# Substitutions in a nanobody against a SiaC family protein

The surface covered by this nanobody combined a strand, a stretch of helix and neighbouring loops, bringing aliphatic and aromatic side chains together with lysines and glutamates. It belonged to a SiaC family regulatory phosphoprotein domain-containing protein from Bacteroidota.

Target sequence: MENISIKSSPETPYFPEVNFDSSTGICEIAGESYMEETYKFYLPLTTWIKEYISTIKKSIELNIKLIYLNTSSTKCILDILETLKDYEDDGGQVRVVWYYDKEDPDMIDEVEDFEAESGIKIELHELV

Starting nanobody: QVQLQESGGGLVQPGGSLRLSCAASGSIFLILEMGWYRQAPGKQREQVATIALGEGPNYADSVKGRFTISRDNAKNTVYLQMNSLKPEDTAVYYCNAEYIDESEKTDDSWGQGTQVTVSS

Predicted structure:
Amino acid sequence: MENISIKSSPETPYFPEVNFDSSTGICEIAGESYMEETYKFYLPLTTWIKEYISTIKKSIELNIKLIYLNTSSTKCILDILETLKDYEDDGGQVRVVWYYDKEDPDMIDEVEDFEAESGIKIELHELV
Amino acid sequence: QVQLQESGGGLVQPGGSLRLSCAASGSIFLILEMGWYRQAPGKQREQVATIALGEGPNYADSVKGRFTISRDNAKNTVYLQMNSLKPEDTAVYYCNAEYIDESEKTDDSWGQGTQVTVSS
Repeated sequence: MENISIKSSPETPYFPEVNFDSSTGICEIAGESYMEETYKFYLPLTTWIKEYISTIKKSIELNIKLIYLNTSSTKCILDILETLKDYEDDGGQVRVVWYYDKEDPDMIDEVEDFEAESGIKIELHELV
Repeated sequence: QVQLQESGGGLVQPGGSLRLSCAASGSIFLILEMGWYRQAPGKQREQVATIALGEGPNYADSVKGRFTISRDNAKNTVYLQMNSLKPEDTAVYYCNAEYIDESEKTDDSWGQGTQVTVSS
């Protein structure tokens, strides 16, 4: 399966940078996510994860370096986390790491809400 | 505005091969899907092959095993390798791309088409 690589720029700051690597199972979403066409952006990412789960069936590590998300992005991230939780419940190996900015401690509370809603364990690491 | 430019069409004998190219240019943030469609005289336009972000290729049953779609993400270009061509493959081939532009708008664009003729 093909990798996903989406670059962000100063002209398009509302879309995060994305790197999903099928050879390693290492997935990264970084930056800010406040676009209007949220579902259109995230659908390929969720689809990719489901295809990885159904075909490759190896470990997945999701590294989230989002410093801001709007309400619709929150729903899309939750859908991804629920997909990963289903995989873990079926015996898949999943690791979710959320990197937070120490100057935005409210993100820790948001991550705890994601953890409670999805049921998946999220490791908190400081973004350096 | 996004523009699509097809190339590689032509006249070929039955059993021959052609390779179509389609390059997308313009205000593109992210291409969600690219693909090839064809329309023969008196018929409706039909999907031939598509490739979407996060998915593998999808083919019409009539071309499976003979046609191969591929994508060069760095060039925003899609290719269609057409092998074992039959007279029934004669059509105008159109490229389509669905994308998010740099202004957050989702839209799609069509190329002008390239003629493929399979005849002895």

On the target, the strand supplied Ile4 and Ile6, the helix Lys40, Phe41, Pro44 and Thr47, and the loops Thr12, Tyr14, Phe15 and Glu37. All three of the nanobody's binding loops (CDR1, CDR2 and CDR3) reached this site. Residues are numbered sequentially along each chain, without an antibody numbering scheme.

None of these nanobodies was made or assayed; all structures and outcomes were computed. Each design was built on, and compared with, the best one so far, called the parent sequence.

## F29H/T106V

The first design changed binder Phe29 in CDR1, which lay against target Ile6, Thr12, Phe15 and Phe41, and binder Thr106 in CDR3, which touched target Lys40. Predicted affinity fell sharply.

The variant could not be placed reliably on the target. Histidine may have been too polar for a largely hydrophobic patch, and valine lacks threonine's hydroxyl, but the two effects could not be separated.

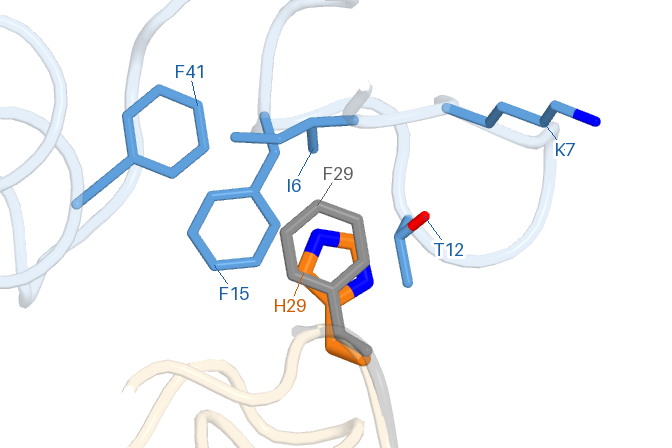
F29H laid onto the parent's pose, with the old side chain gray, the new one orange, and target Ile6, Thr12, Phe15 and Phe41 blue. These views use one predicted model apiece and draw its polar contacts as dashes; the discussion ignores those that don't recur across predictions.

## I100T

In CDR3, threonine replaced Ile100, which rested on the rings of target Phe15 and Phe41. This substitution was predicted to weaken binding.

No dependable model of the new contacts emerged. Threonine is branched like isoleucine but smaller and more polar, so it probably offered the two rings less nonpolar surface.

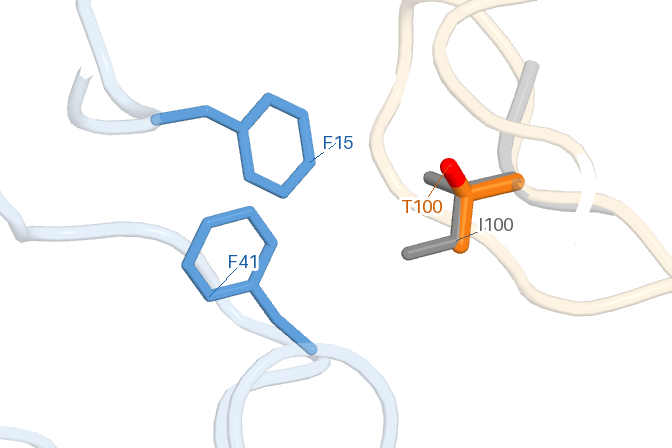
I100T overlaid on the parent's pose, beside target Phe15 and Phe41.

## L53D

Binder Leu53 in CDR2, which touched target Ile4 and Pro44, became aspartate. The design came out far behind in the prediction.

Its binding geometry was uncertain. A carboxylate is costly to remove from water, and these two nonpolar neighbours would probably have offered nothing in return.

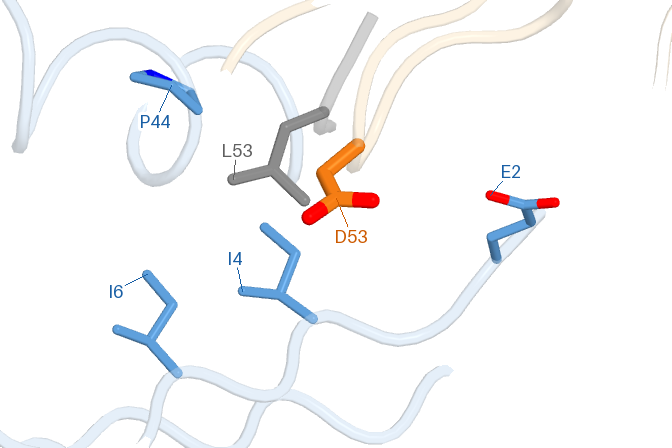
L53D superimposed on the parent's pose, with target Glu2, Ile4, Ile6 and Pro44.

## E104Y

Tyrosine took the place of CDR3 Glu104, which lay against target Tyr14, Phe15 and Met35 and hydrogen-bonded to the backbone of target Glu36. Predicted affinity fell.

The model left the tyrosine's contacts unresolved. Aromatic neighbours do not guarantee room for another ring, and this one may have been too bulky or rigid.

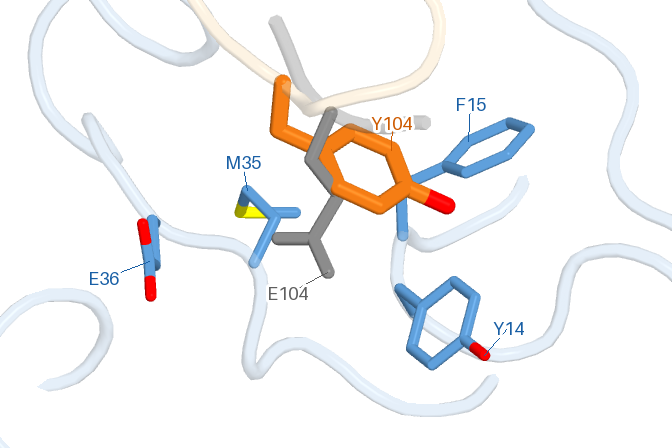
E104Y with target Tyr14, Phe15, Met35 and Glu36.

## I51V/L53F

This design altered two CDR2 residues: Ile51, which had no consistent contact with the target, and Leu53, the partner of target Ile4 and Pro44. The modelled interface deteriorated greatly.

No trustworthy bound arrangement was found. Phenylalanine may have crowded the site, or valine may have changed the support beneath the loop, since even a residue away from the interface can shape it.

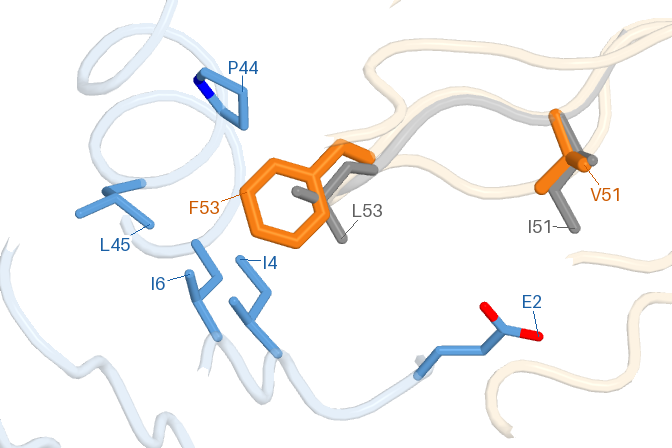
I51V/L53F laid onto the parent's pose, near target Ile4, Ile6, Pro44 and Leu45.

## L53V/E102P

Binder Leu53, next to target Ile4 and Pro44, was shortened to valine. Proline replaced CDR3 Glu102, which touched target Thr12 and made a backbone hydrogen bond to target Tyr14. Together they were predicted to weaken binding, so the starting nanobody remained the parent sequence.

The new contacts could not be assigned with confidence. Valine has less reach than leucine, while proline restricts the backbone and removes its amide hydrogen. Either could have contributed.

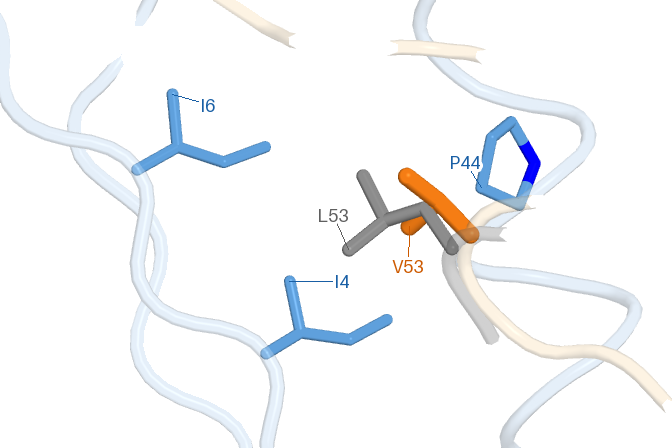
L53V beside target Ile4, Ile6 and Pro44.

## I100F

Binder Ile100, which rested on target Phe15 and Phe41, became phenylalanine. Predicted affinity rose sharply, and I100F was carried forward in the parent sequence.

Phe100 kept both aromatic partners and also reached target Glu37 and Lys40. Binder Thr106 gained a backbone hydrogen bond to target Glu37, although binder Phe29 lost touch with target Phe41. Taken with the threonine result, this suggested a hydrophobic space that isoleucine had only partly filled.

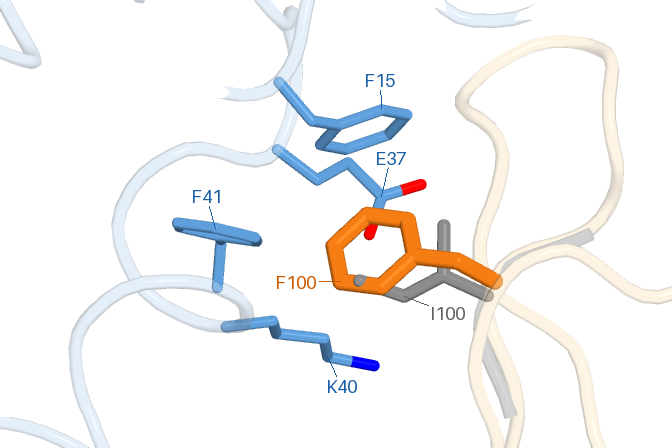
I100F among target Phe15, Glu37, Lys40 and Phe41.

## F29L/E98G

Leucine replaced binder Phe29, now touching target Ile6, Thr12 and Phe15, and glycine replaced CDR3 Glu98, which formed a salt bridge with target Lys40. The pair was predicted to weaken binding greatly.

Leu29 retained only Thr12, and the salt bridge disappeared. Binder Leu53 lost target Pro44, and binder Phe100 lost target Phe15 and Glu37, while binder Asp101 gained a backbone hydrogen bond to target Tyr14. Losses across all three loops suggested that the nanobody had shifted, though neither substitution could be blamed alone.

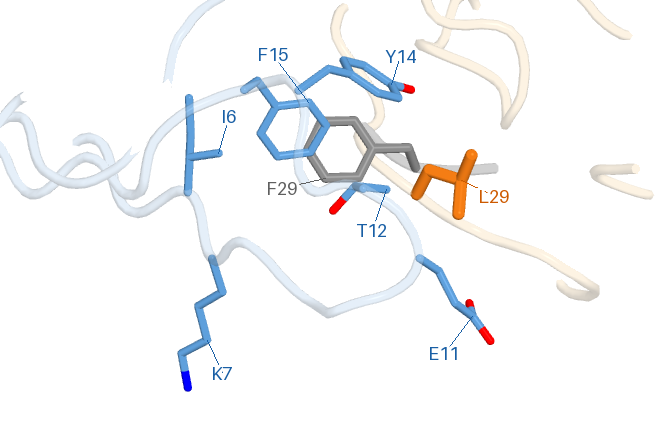
F29L with target Ile6, Thr12, Tyr14 and Phe15.

## E55A

In CDR2, Glu55 leaned on target Thr47 and was trimmed to alanine. This design came out ahead in the prediction, and E55A joined I100F in the parent sequence.

Ala55 only grazed Thr47, so new contacts did not explain the gain. Removing a negative charge may have eased repulsion from acidic target residues such as Glu51, or spared the cost of partly burying a carboxylate.

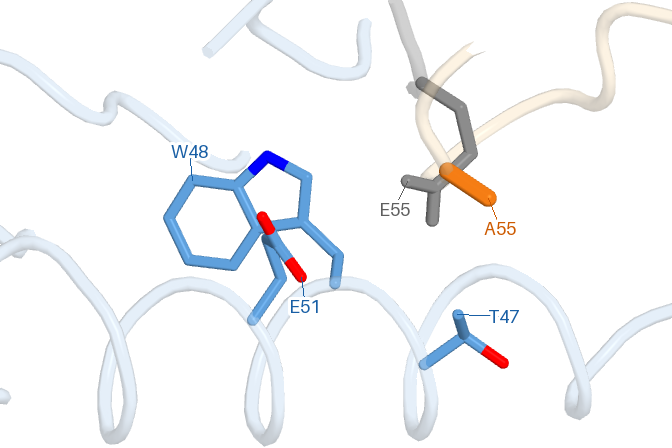
E55A near target Thr47, Trp48 and Glu51.

## L53I

Binder Leu53, whose only steady partner by now was target Pro44, was exchanged for its isomer isoleucine. Predicted affinity fell.

Ile53 touched target Ile4, Ile6 and Pro44, and the backbones of binder Gly54 and target Glu2 formed a hydrogen bond. Meanwhile, binder Glu102 lost its packing against target Thr12. These contacts did not readily account for the result. Branching closer to the backbone may have strained the loop, a cost that added contacts would not reveal.

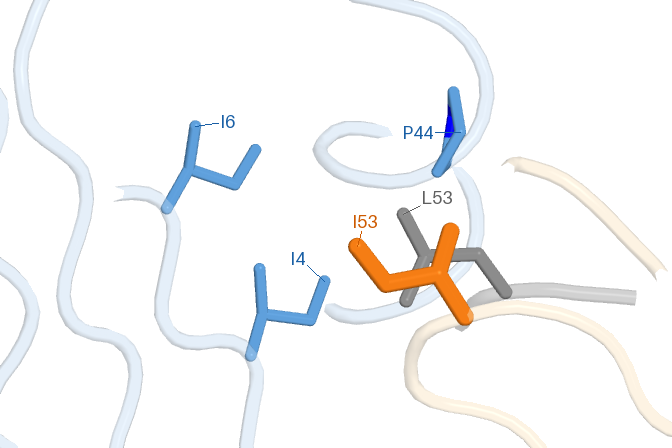
L53I with target Ile4, Ile6 and Pro44.

## E102M/E104G

Two CDR3 glutamates changed together. Glu102, which touched target Thr12, became methionine, and Glu104 became glycine. Glu104 had lain against target Tyr14, Phe15 and Met35 and hydrogen-bonded to the backbone of target Glu36, close to that residue's own negative charge. The modelled interface improved, and both substitutions entered the parent sequence.

Met102 lay along target Glu11 and Thr12 and made a backbone hydrogen bond to Tyr14, while Gly104 merely brushed Tyr14 and Phe15. Shedding negative charge near Glu11 and Glu36, together with methionine's packing, plausibly outweighed the lost contacts. Neither substitution was tried alone.

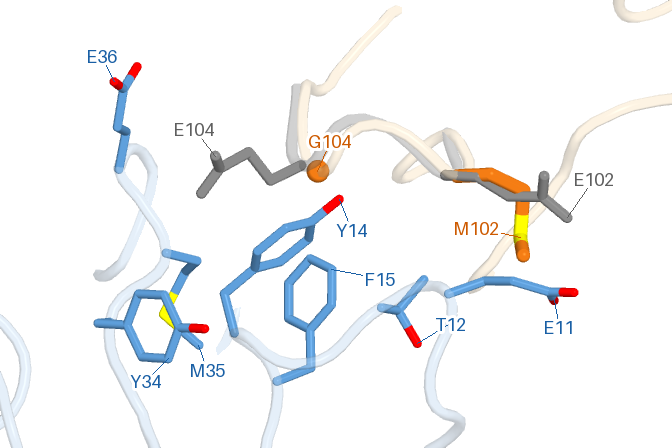
E102M/E104G with target Glu11, Thr12, Tyr14, Phe15, Met35 and Glu36.

## F29Y/L53V

Tyrosine replaced binder Phe29, which sat against target Ile6, Thr12 and Phe15, and valine replaced binder Leu53, on target Pro44. In the prediction, this design came out behind.

Tyr29 hydrogen-bonded to the backbone of target Lys7 and kept Thr12 and Phe15, but lost Ile6. Val53 still touched Pro44. The new bond may not have repaid the cost of taking a hydroxyl out of water, or the smaller valine may have fitted less snugly.

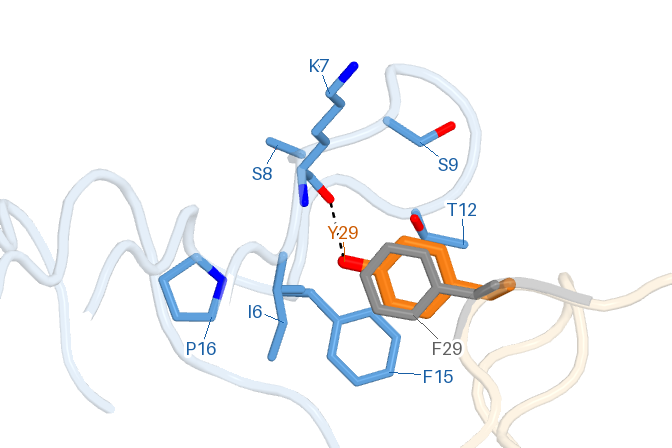
F29Y among target Ile6, Lys7, Thr12 and Phe15.

## G54E

Gly54 in CDR2 made only glancing contact with target Ile4, Pro44, Thr47 and Trp48. When it became glutamate, predicted affinity fell steeply.

Glu54 pressed against Ile4, Pro44 and Thr47 but brought its charge close to target Glu51, and binder Phe100 lost contact with target Glu37. Repulsion was a likely cause, although the loop may also have needed glycine's small size or backbone freedom.

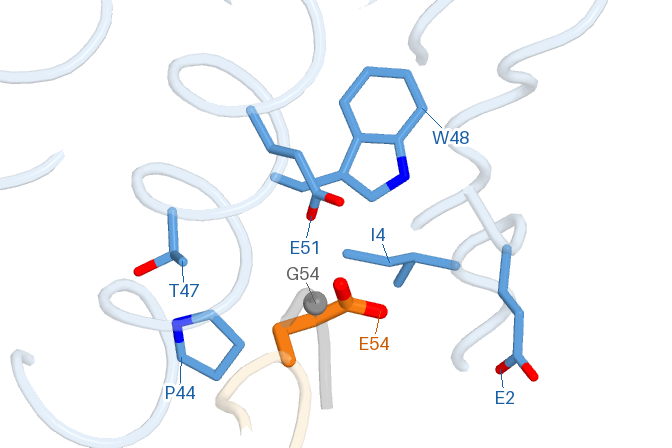
G54E with target Ile4, Pro44, Thr47, Trp48 and Glu51.

## F29P/S103D

Binder Phe29, the partner of target Ile6, Thr12 and Phe15, became proline. Aspartate replaced CDR3 Ser103, which made a backbone hydrogen bond to target Tyr14. The modelled interface deteriorated.

Pro29 kept Thr12 and Phe15 but not Ile6, which binder Leu53 now touched. Asp103 scarcely reached Tyr14, and binder Asp101 and Gly104 made backbone hydrogen bonds to it instead. Binder Phe100 lost target Phe15. Reduced aromatic packing or the added negative charge could each have outweighed the new bonds.

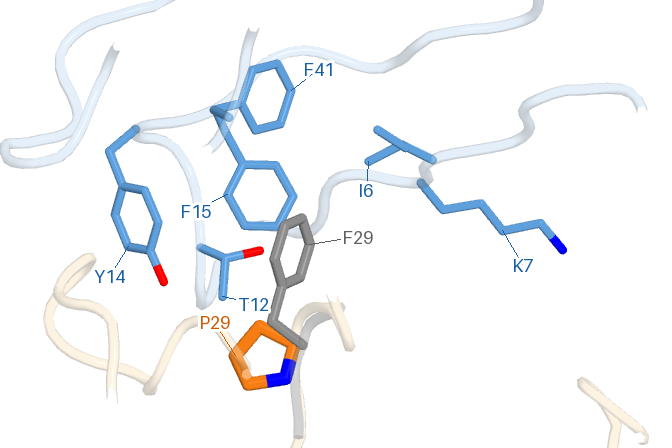
F29P beside target Ile6, Thr12, Tyr14, Phe15 and Phe41.

## F29Y/F100L

Tyrosine replaced binder Phe29, on target Ile6, Thr12 and Phe15, while leucine replaced binder Phe100, on target Phe15, Glu37, Lys40 and Phe41. The combination was predicted to weaken binding.

Tyr29 kept its predecessor's partners, added Phe41 and hydrogen-bonded to the backbone of target Lys7. Leu100 reached only Phe15 and Phe41, as isoleucine had, and binder Thr106 lost a hydrogen bond to Lys40. The result fitted a preference for a larger side chain at position 100, though tyrosine may have carried its own cost.

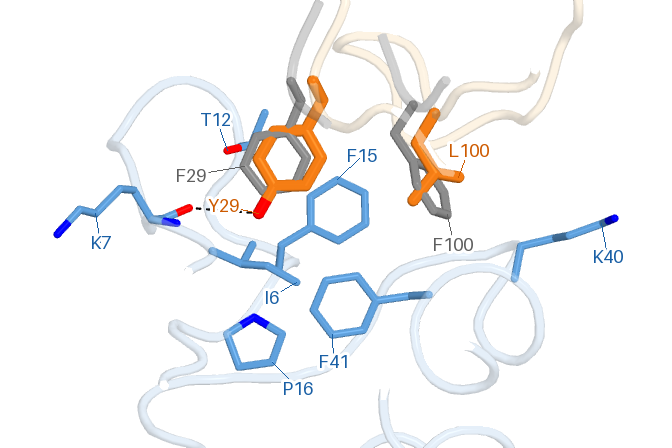
F29Y/F100L with target Ile6, Lys7, Thr12, Phe15, Lys40 and Phe41.

## The final sequence: E55A/I100F/E102M/E104G

The best design overall came out far ahead of the starting nanobody in the prediction, and its interface was modelled with confidence.

Final nanobody: QVQLQESGGGLVQPGGSLRLSCAASGSIFLILEMGWYRQAPGKQREQVATIALGAGPNYADSVKGRFTISRDNAKNTVYLQMNSLKPEDTAVYYCNAEYFDMSGKTDDSWGQGTQVTVSS

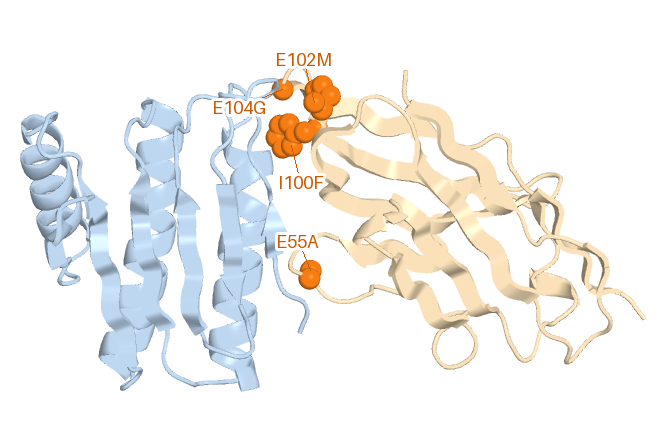
The final complex, with the target pale blue, the binder pale orange and the side chains changed by E55A/I100F/E102M/E104G as orange spheres.

## What this target wants from a binder

The predictions favored a hydrophobic centre built around target Phe15 and Phe41. The clearest preference was for phenylalanine at binder position 100, where it spanned both rings and reached target Glu37 and Lys40. Binder Phe29 covered target Ile6, Thr12 and Phe15, binder Leu30 met target Ile6 and Phe41, and binder Leu53 rested on target Pro44. Every design that replaced Leu53 fell behind, even with isoleucine. So did every design that replaced Phe29, although each carried a second substitution.

Polar contacts surrounded this centre in the final model. Binder Glu98 and framework Arg71 formed salt bridges with target Lys40 and Glu2, respectively. Binder Thr106 hydrogen-bonded to target Glu37 and Lys40, and binder Met102 and Ser103 made backbone hydrogen bonds to target Tyr14. No design isolated the worth of any one of these bonds.

Near the target's glutamates, the predictions favored uncharged binder residues: alanine at 55, glycine at 54, and methionine at 102 paired with glycine at 104. They argued against acidic side chains at 53 or 54, a small polar residue at 100, and tyrosine at 104.